# Reading an antibody interface, swap by swap

The target is a bacterial DUF5615 domain-containing protein: MTRLLLDQGLPRSTARLLAAAGWDVAHVGDIGLSRAEDLQILEHAREQGRTCVTLDADFHALLATSEAKSPSAIRIRREGLNGKAISDLLLKVWPDIESAVNEGALVTITARSVRVRALPVTTKKT

The starting binder is an antibody Fv: VH: QVQLVQSGAEVKKPGASVKVSCKAFGYTFTEYLIHWVRQAPGQGLEWVGWISAETGNTNYAQKFQGRVTMTRDTSISTAYMELSRLRSDDTAVYYCARTFNGNGLLQIWGQGTMVTVSS VL: DIQMTQSPSSVSASVGDRVTIACRASESINDDLNWYQQRPGKAPQLLIYAADTLQSGVPSRFSGSGSGTDFTLTINSLQPEDFATYYCQQDHDDRYTFGGGTKLEIK

Modelled complex:
């Protein structure tokens, strides 16, 4: 079961369309968290077993800095997408990232690539 | 069966307050926001606000800020909307509504409560 | 706050007609626009979400279009049960603003 938490930057229509496709999707605005701080959103997602989705770098930075093992986070680095386009994008890429997301990952989606980095993010060692 | 059942009609004088109840059935009450929407006779729908059944946090339309108070009692799965300093233009049917699975779409509506404000 | 303006406020039409209802947002709301139908004495019912996606069980004669600030609801081949009031509603922010409504009356 795909379980997502969309942050305030994403259209609410993305949550509606993904839910219609059978995913368990919450938007922060639909559960009263639209004004919550990023750390609070990450904690809620961790407690609920949800993967966060965002348009900016803030979740990735917080998860990397804290060396957290969860939640997984997906950053979409594509400008000008409407809610349907974002829904379609996530449905399209999901088979490629699902296993990594289920194990704990930071995912970055650009126009040209899907990059996956395992959580926890650690400093380079020998 | 998911259902929202509201309290009965109220007749009030200007300056009074009214408290409308909305009792939830068939689901875990604390999992969803309860929205309130009103409709004056012959007029359109007007969103009043929502309450989180889990936390009690609220979000009110600016027009109602300072006059509306939304509360809930989780032990009886009931949400309340209280509107104070009533005016004749507060005469309306007041609906409670719930989203479907937290998805933001208002799909489950109570039967409505008529509130009449007359001198 | 985001203002939602519907036009026309009412329309008279005959069974079999095609009707188009417009909704304009005061700022871009992406595709976060829903349409509701309300029959007299009844609570509103969801018709369309995400601007153009039909809710389950809604007949295909209904369609939605638009993005950004300008949206339309179209009813093809109007049926007797379609005489109702239609509302657009934005859920782009936390405030769930409705349009003023469009009453569809039999001619």
């Amino acid at each position: 079961m795909t379980r997502l938490l969309l942050d305030q930057g994403l259209p609410r229509s993305t949550a509606r369309l993904l839910a219609a496709a059978g995913w368990d999707v919450a938007h922060v605005g639909d559960i009263g968290l639209s004004r919550a701080e990023d750390l609070q959103i990450l904690e809620h997602a961790r407690e609920q077993g949800r993967t966060c989705v965002t348009l900016d770098a803030d979740f990735h930075a917080l998860l990397a800095t804290s060396e957290a093992k969860s939640p997984s986070a997906i950053r979409i680095r594509r400008e000008g997408l409407n809610g349907k386009a974002i829904s379609d994008l996530l449905l399209k890429v999901w088979p490629d990232i699902e296993s990594a997301v289920n194990e704990g990952a930071l995912v970055t989606i650009t126009a040209r690539s899907v990059r996956v980095r395992a959580l926890p993010v650690t400093t380079k060692k020998t | 069966q998911v259902q929202l059942v509201q309290s009965g009609a109220e007749v009030k004088k200007p300056g009074a307050s009214v408290k409308v109840s909305c009792k939830a059935f068939g689901y875990t009450f604390t999992e969803y926001l309860i929205h309130w929407v009103r409709q004056a006779p012959g007029q359109g729908l007007e969103w009043v606000g929502w309450i989180s059944a889990e936390t009690g946090n609220t979000n009110y339309a600016q027009k109602f800020q300072g006059r509306v108070t939304m509360t809930r009692d989780t032990s009886i799965s009931t949400a309340y909307m209280e509107l104070s300093r009533l005016r004749s233009d507060d005469t309306a049917v007041y609906y409670c509504a719930r989203t479907f699975n937290g998805n933001g779409l208002l799909q489950i509506w109570g039967q409505g409560t008529m509130v009449t404000v007359s001198s | 706050d985001i203002q939602m303006t519907q036009s026309p406020s009412s329309v008279s039409a005959s069974v079999g007609d095609r009707v188009t209802i417009a909704c304009r947002a005061s700022e871009s709301i992406n595709d976060d626009l829903n349409w509701y139908q309300q029959r007299p004495g009844k609570a509103p019912q969801l018709l369309i979400y995400a601007a153009d996606t039909l809710q389950s069980g809604v007949p295909s004669r209904f369609s939605g279009s638009g993005s950004g600030t300008d949206f339309t609801l179209t009813i093809n081949s109007l049926q007797p049960e379609d005489f109702a009031t239609y509302y657009c509603q934005q859920d782009h922010d936390d405030r769930y603003t409705f349009g003023g409504g469009t009453k569809l009356e039999i001619k």

Numbering runs sequentially along each chain, not by an antibody scheme. Binder residues are marked heavy or light.

The site centres on a target helix bearing Arg12, Ser13, Arg16 and Leu17, flanked by the stretches from Gly29 to Arg35 and from Asn82 to Lys84. At the start, acidic light-chain residues meet the helix, while heavy Leu33 and Trp50 rest against target Asp30 to Gly32.

Every structure and every effect on binding described here is computed, not measured. Each round is compared with the parent, the best design up to that point.

## 1. What does heavy Asn103→Asp + light Asn30→Asp do?

Predicted affinity falls sharply, and the parent stays. In the parent, heavy Asn103 hydrogen-bonds through its backbone to target Arg16, and light Asn30 lies against target Asn82. The variant cannot be placed reliably on the target, so its contacts are unknown. Both swaps add negative charge with little change in shape, which makes charge a suspect, but neither can be blamed alone.

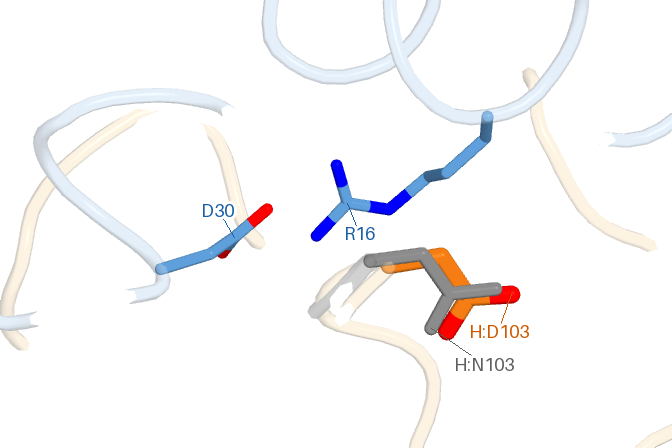
Heavy Asn103→Asp beside target Arg16 and Asp30, with the old side chain gray, the new one orange and target residues blue. In every panel, a dashed line is a polar contact in that particular model; the text goes by what most predictions agree on, which may be fewer bonds.

## 2. How does heavy Gly104→Thr + light Tyr49→Asp fare?

This pair is predicted to diminish binding greatly and is dropped. Both original residues meet target Arg16, heavy Gly104 through a backbone hydrogen bond and light Tyr49 through packing. No dependable structure emerges for the new complex. Threonine may strain a loop shape that glycine allows, or aspartate may be a poor substitute for an aromatic ring.

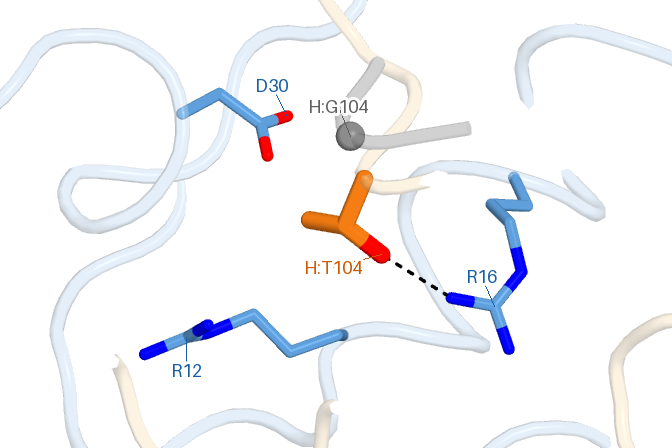
Heavy Gly104→Thr with target Arg12, Arg16 and Asp30.

## 3. What follows from heavy Gly104→Ser + light Asp91→Ser?

Predicted affinity is far lower, so neither swap is kept. Light Asp91 forms a salt bridge with target Arg16, and it both touches target Arg12 and hydrogen-bonds to it through the backbone. Neutral serine cannot make that bridge. This is a plausible cost, but the binding geometry is uncertain and heavy Gly104 changes too.

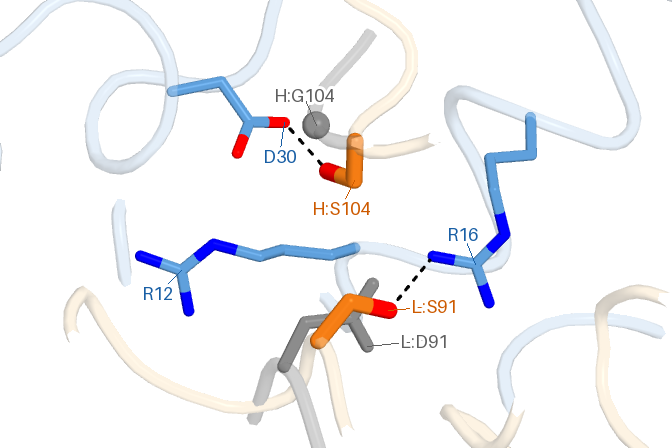
Heavy Gly104→Ser + light Asp91→Ser with target Arg12, Arg16 and Asp30.

## 4. What happens with heavy Asn103→Gly?

Predicted affinity is about the same, and the parent stands. Glycine keeps the backbone hydrogen bond to target Arg16, suggesting that the asparagine side chain adds little. Nearby, the heavy Gly104 backbone switches partners from target Arg16 to Asp30, and light Arg95 no longer sits close to the similarly charged target Arg35.

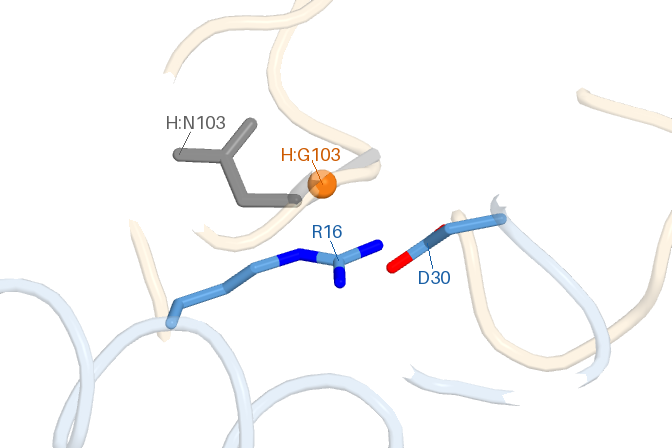
Heavy Asn103→Gly near target Arg16 and Asp30.

## 5. What does light Asp91→Tyr do?

Predicted affinity decreases, and the swap is set aside. Tyrosine keeps the backbone bond to target Arg12, lies against Arg12, Ser13 and Arg16, and hydrogen-bonds to Ser13. Light Asp31 and Asp93 also gain backbone bonds, while light Ala50 loses touch with target Ser13. The salt bridge to target Arg16 is gone, however, and the added contacts apparently do not make up for it.

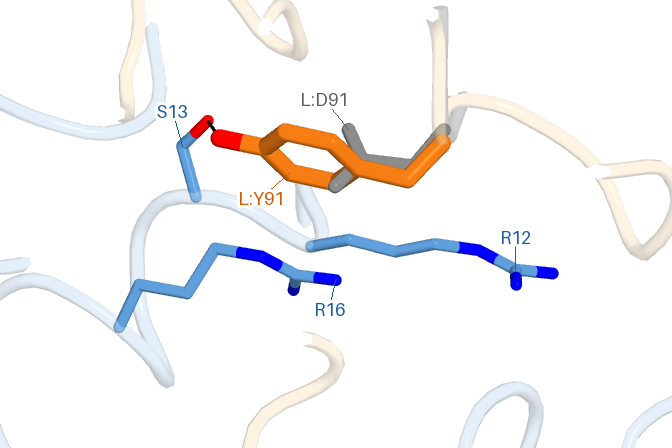
Light Asp91→Tyr with target Arg12, Ser13 and Arg16.

## 6. How does light Asp31→Glu + light Tyr49→Asn fare?

Predicted affinity falls steeply, leaving the parent in place. Light Asp31 hydrogen-bonds to target Ser13 and to the backbone of Gly83 and Lys84, an arrangement that may need its short reach. The other swap takes the tyrosine ring away from target Arg16. Either could matter, and the modelled complex is too uncertain to show new contacts.

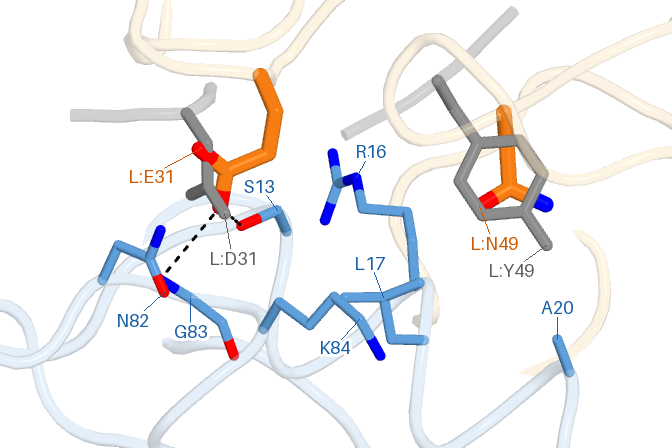
Light Asp31→Glu + light Tyr49→Asn among target residues including Ser13, Arg16, Gly83 and Lys84.

## 7. What follows from heavy Leu105→Asp?

Predicted affinity is much lower, so leucine stays. Heavy Leu105 rests against target Arg16, while the aspartate variant has no trustworthy placement. An acid beside arginine can look attractive, but arginine also offers a hydrocarbon stem and a flat face for packing. Leucine's nonpolar bulk probably suits this spot better.

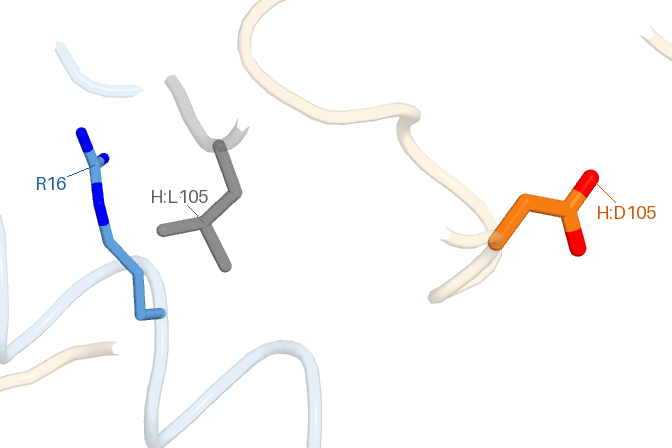
Heavy Leu105→Asp near target Arg16, with the variant laid onto the parent's pose.

## 8. What happens with light Asp91→Glu?

Predicted affinity rises, and this variant becomes the parent. Glutamate preserves the salt bridge to target Arg16, along with the packing and backbone bond at Arg12. Elsewhere, light Asn30 gains contact with target Pro11, and heavy Gly104 loses its bond to target Arg16. The extra methylene may let the same charge pair form more comfortably.

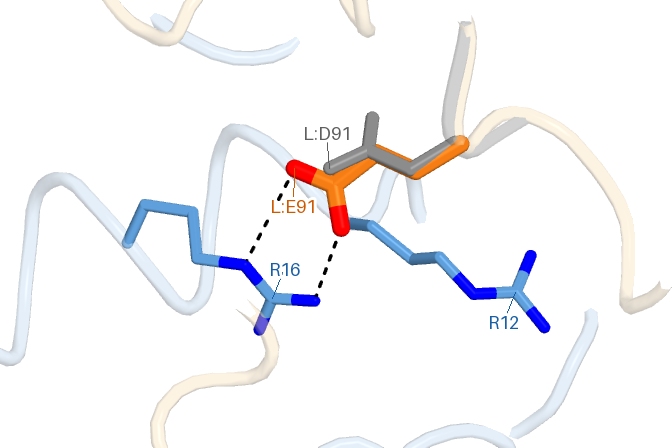
Light Asp91→Glu with target Arg12 and Arg16.

## 9. What does heavy Asn103→Ala do?

Predicted affinity holds roughly steady, and the swap is not carried forward. Alanine makes the same backbone hydrogen bond to target Arg16. As with glycine, a small neutral replacement seems tolerated because the contact belongs to the main chain.

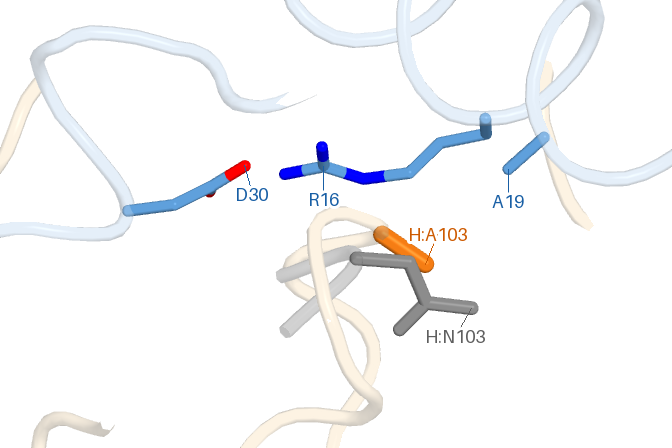
Heavy Asn103→Ala near target Arg16, Ala19 and Asp30.

## 10. How does light Asn30→Ser fare?

The swap is predicted to boost binding and joins light Glu91 in the parent. Asparagine lies against target Pro11 and Asn82 and hydrogen-bonds to the Gly83 backbone, whereas serine only grazes these residues. Its neighbour, light Asp31, now settles against target Gly83. A smaller residue may help the loop seat itself, though the contacts alone do not explain the gain.

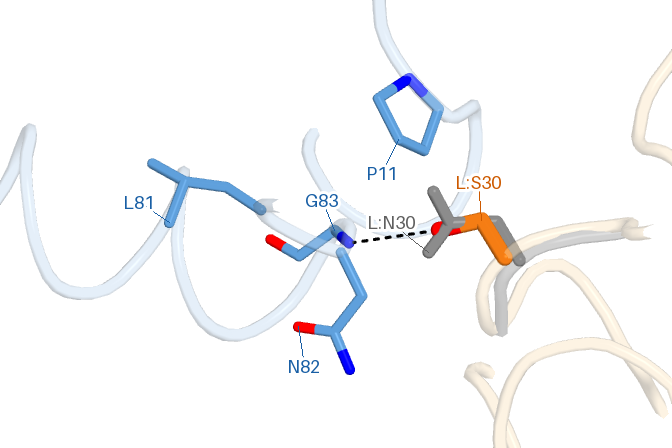
Light Asn30→Ser with target Pro11, Leu81, Asn82 and Gly83.

## 11. What follows from light Glu91→Asp?

Predicted affinity decreases, so glutamate is retained. Aspartate keeps the salt bridge to target Arg16 and the backbone bond to Arg12, but no longer packs against Arg12. It also avoids glutamate's closeness to the negative target Asp30, evidently without enough benefit. The longer acid is thus preferred with either asparagine or serine at light position 30.

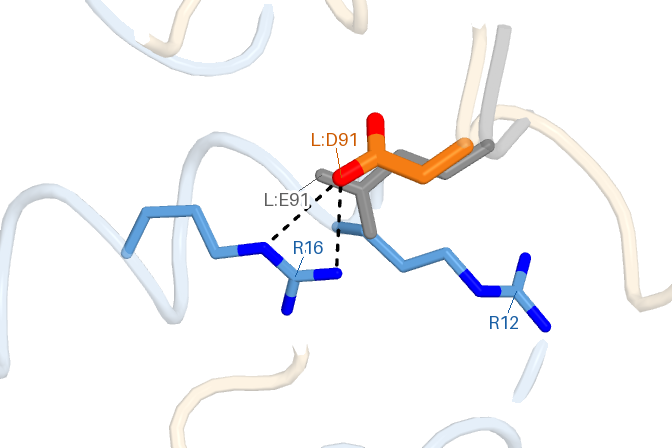
Light Glu91→Asp with target Arg12 and Arg16.

## 12. What happens with heavy Asn101→Lys + light Asp93→Ser?

Predicted affinity increases, and both swaps enter the parent. Heavy position 101 has no persistent target contact before or after, and light position 93 only brushes target Arg12 in either form. Direct contacts do not explain the result. Both swaps make the binder less negative, which might help, but their contributions cannot be separated.

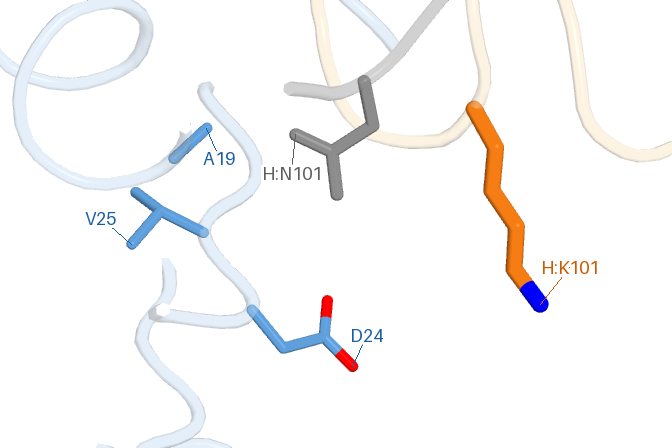
Heavy Asn101→Lys with target Ala19, Asp24 and Val25.

## 13. What does heavy Leu105→Thr do?

Predicted affinity is lower, and the parent keeps leucine. Where leucine packs against target Arg16, the shorter, more polar threonine hardly reaches it. Together with round 7, this points to a need for nonpolar bulk here.

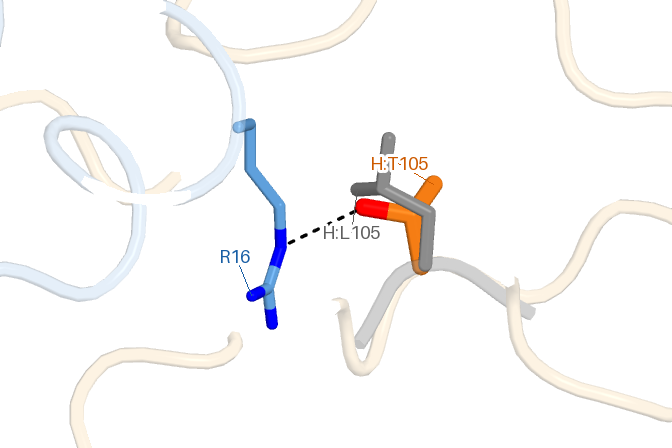
Heavy Leu105→Thr beside target Arg16.

## 14. How does heavy Asn103→Glu fare?

Predicted affinity falls, and asparagine stays. In this parent, heavy Asn103 makes only glancing contact with target Arg16 and Asp30. Glutamate forms a backbone bond to Arg16, and heavy Leu33 gains contact with target Ile31, so the contacts do not account for the loss. Since glycine and alanine are tolerated, added negative charge or length may be responsible.

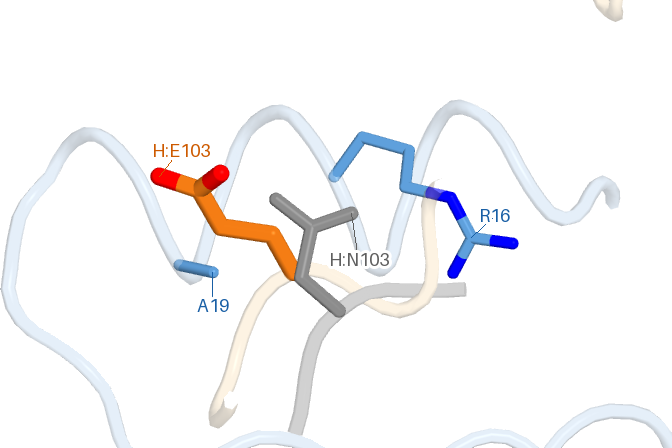
Heavy Asn103→Glu near target Arg16 and Ala19.

## The resulting design

The best design overall comes from round 12: VH: QVQLVQSGAEVKKPGASVKVSCKAFGYTFTEYLIHWVRQAPGQGLEWVGWISAETGNTNYAQKFQGRVTMTRDTSISTAYMELSRLRSDDTAVYYCARTFKGNGLLQIWGQGTMVTVSS VL: DIQMTQSPSSVSASVGDRVTIACRASESISDDLNWYQQRPGKAPQLLIYAADTLQSGVPSRFSGSGSGTDFTLTINSLQPEDFATYYCQQEHSDRYTFGGGTKLEIK

It carries heavy Asn101→Lys + light Asn30→Ser + light Asp91→Glu + light Asp93→Ser. Its predicted affinity is far higher than that of the starting binder, and its interface is modelled with confidence.

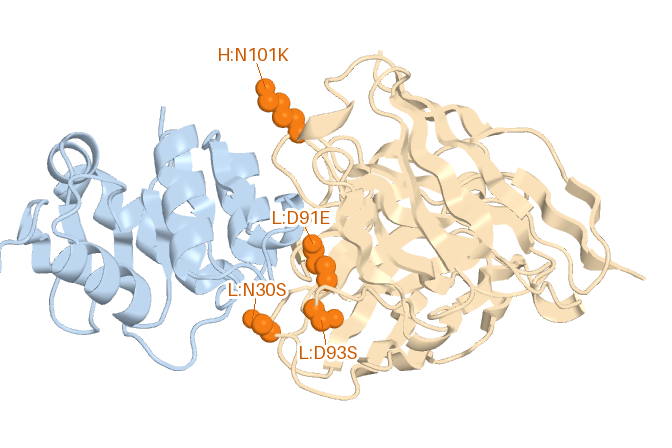
The whole final complex, with the target pale blue, the binder pale orange and side chains that differ from the start as orange spheres.

## What this target wants from a binder

The predictions favor well-placed acids facing the target's basic residues. In the final model, light Glu91 pairs with target Arg16, light Asp94 with target Arg12, and light Asp52 with target Lys84. Light Asp31 and Asp32 hydrogen-bond to target Ser13 and nearby backbone. Of these positions, only light 91 is varied alone, and there glutamate outranks aspartate, which outranks tyrosine.

They also favor packing around target Arg16, supplied by nonpolar heavy Leu105 and aromatic light Tyr49. At the edge of the site, serine suits light position 30 better than asparagine, and heavy position 103 accepts small neutral residues. Heavy Lys101 and light Ser93 are supported only as a pair.

Changes to heavy Gly104, light Asp31 and light Tyr49 deserve caution, although each is tested only alongside another swap. The predictions argue most clearly against removing the charge at light 91, putting a short polar residue at heavy 105, or adding an acid at heavy 103 or 105 simply because an arginine is near.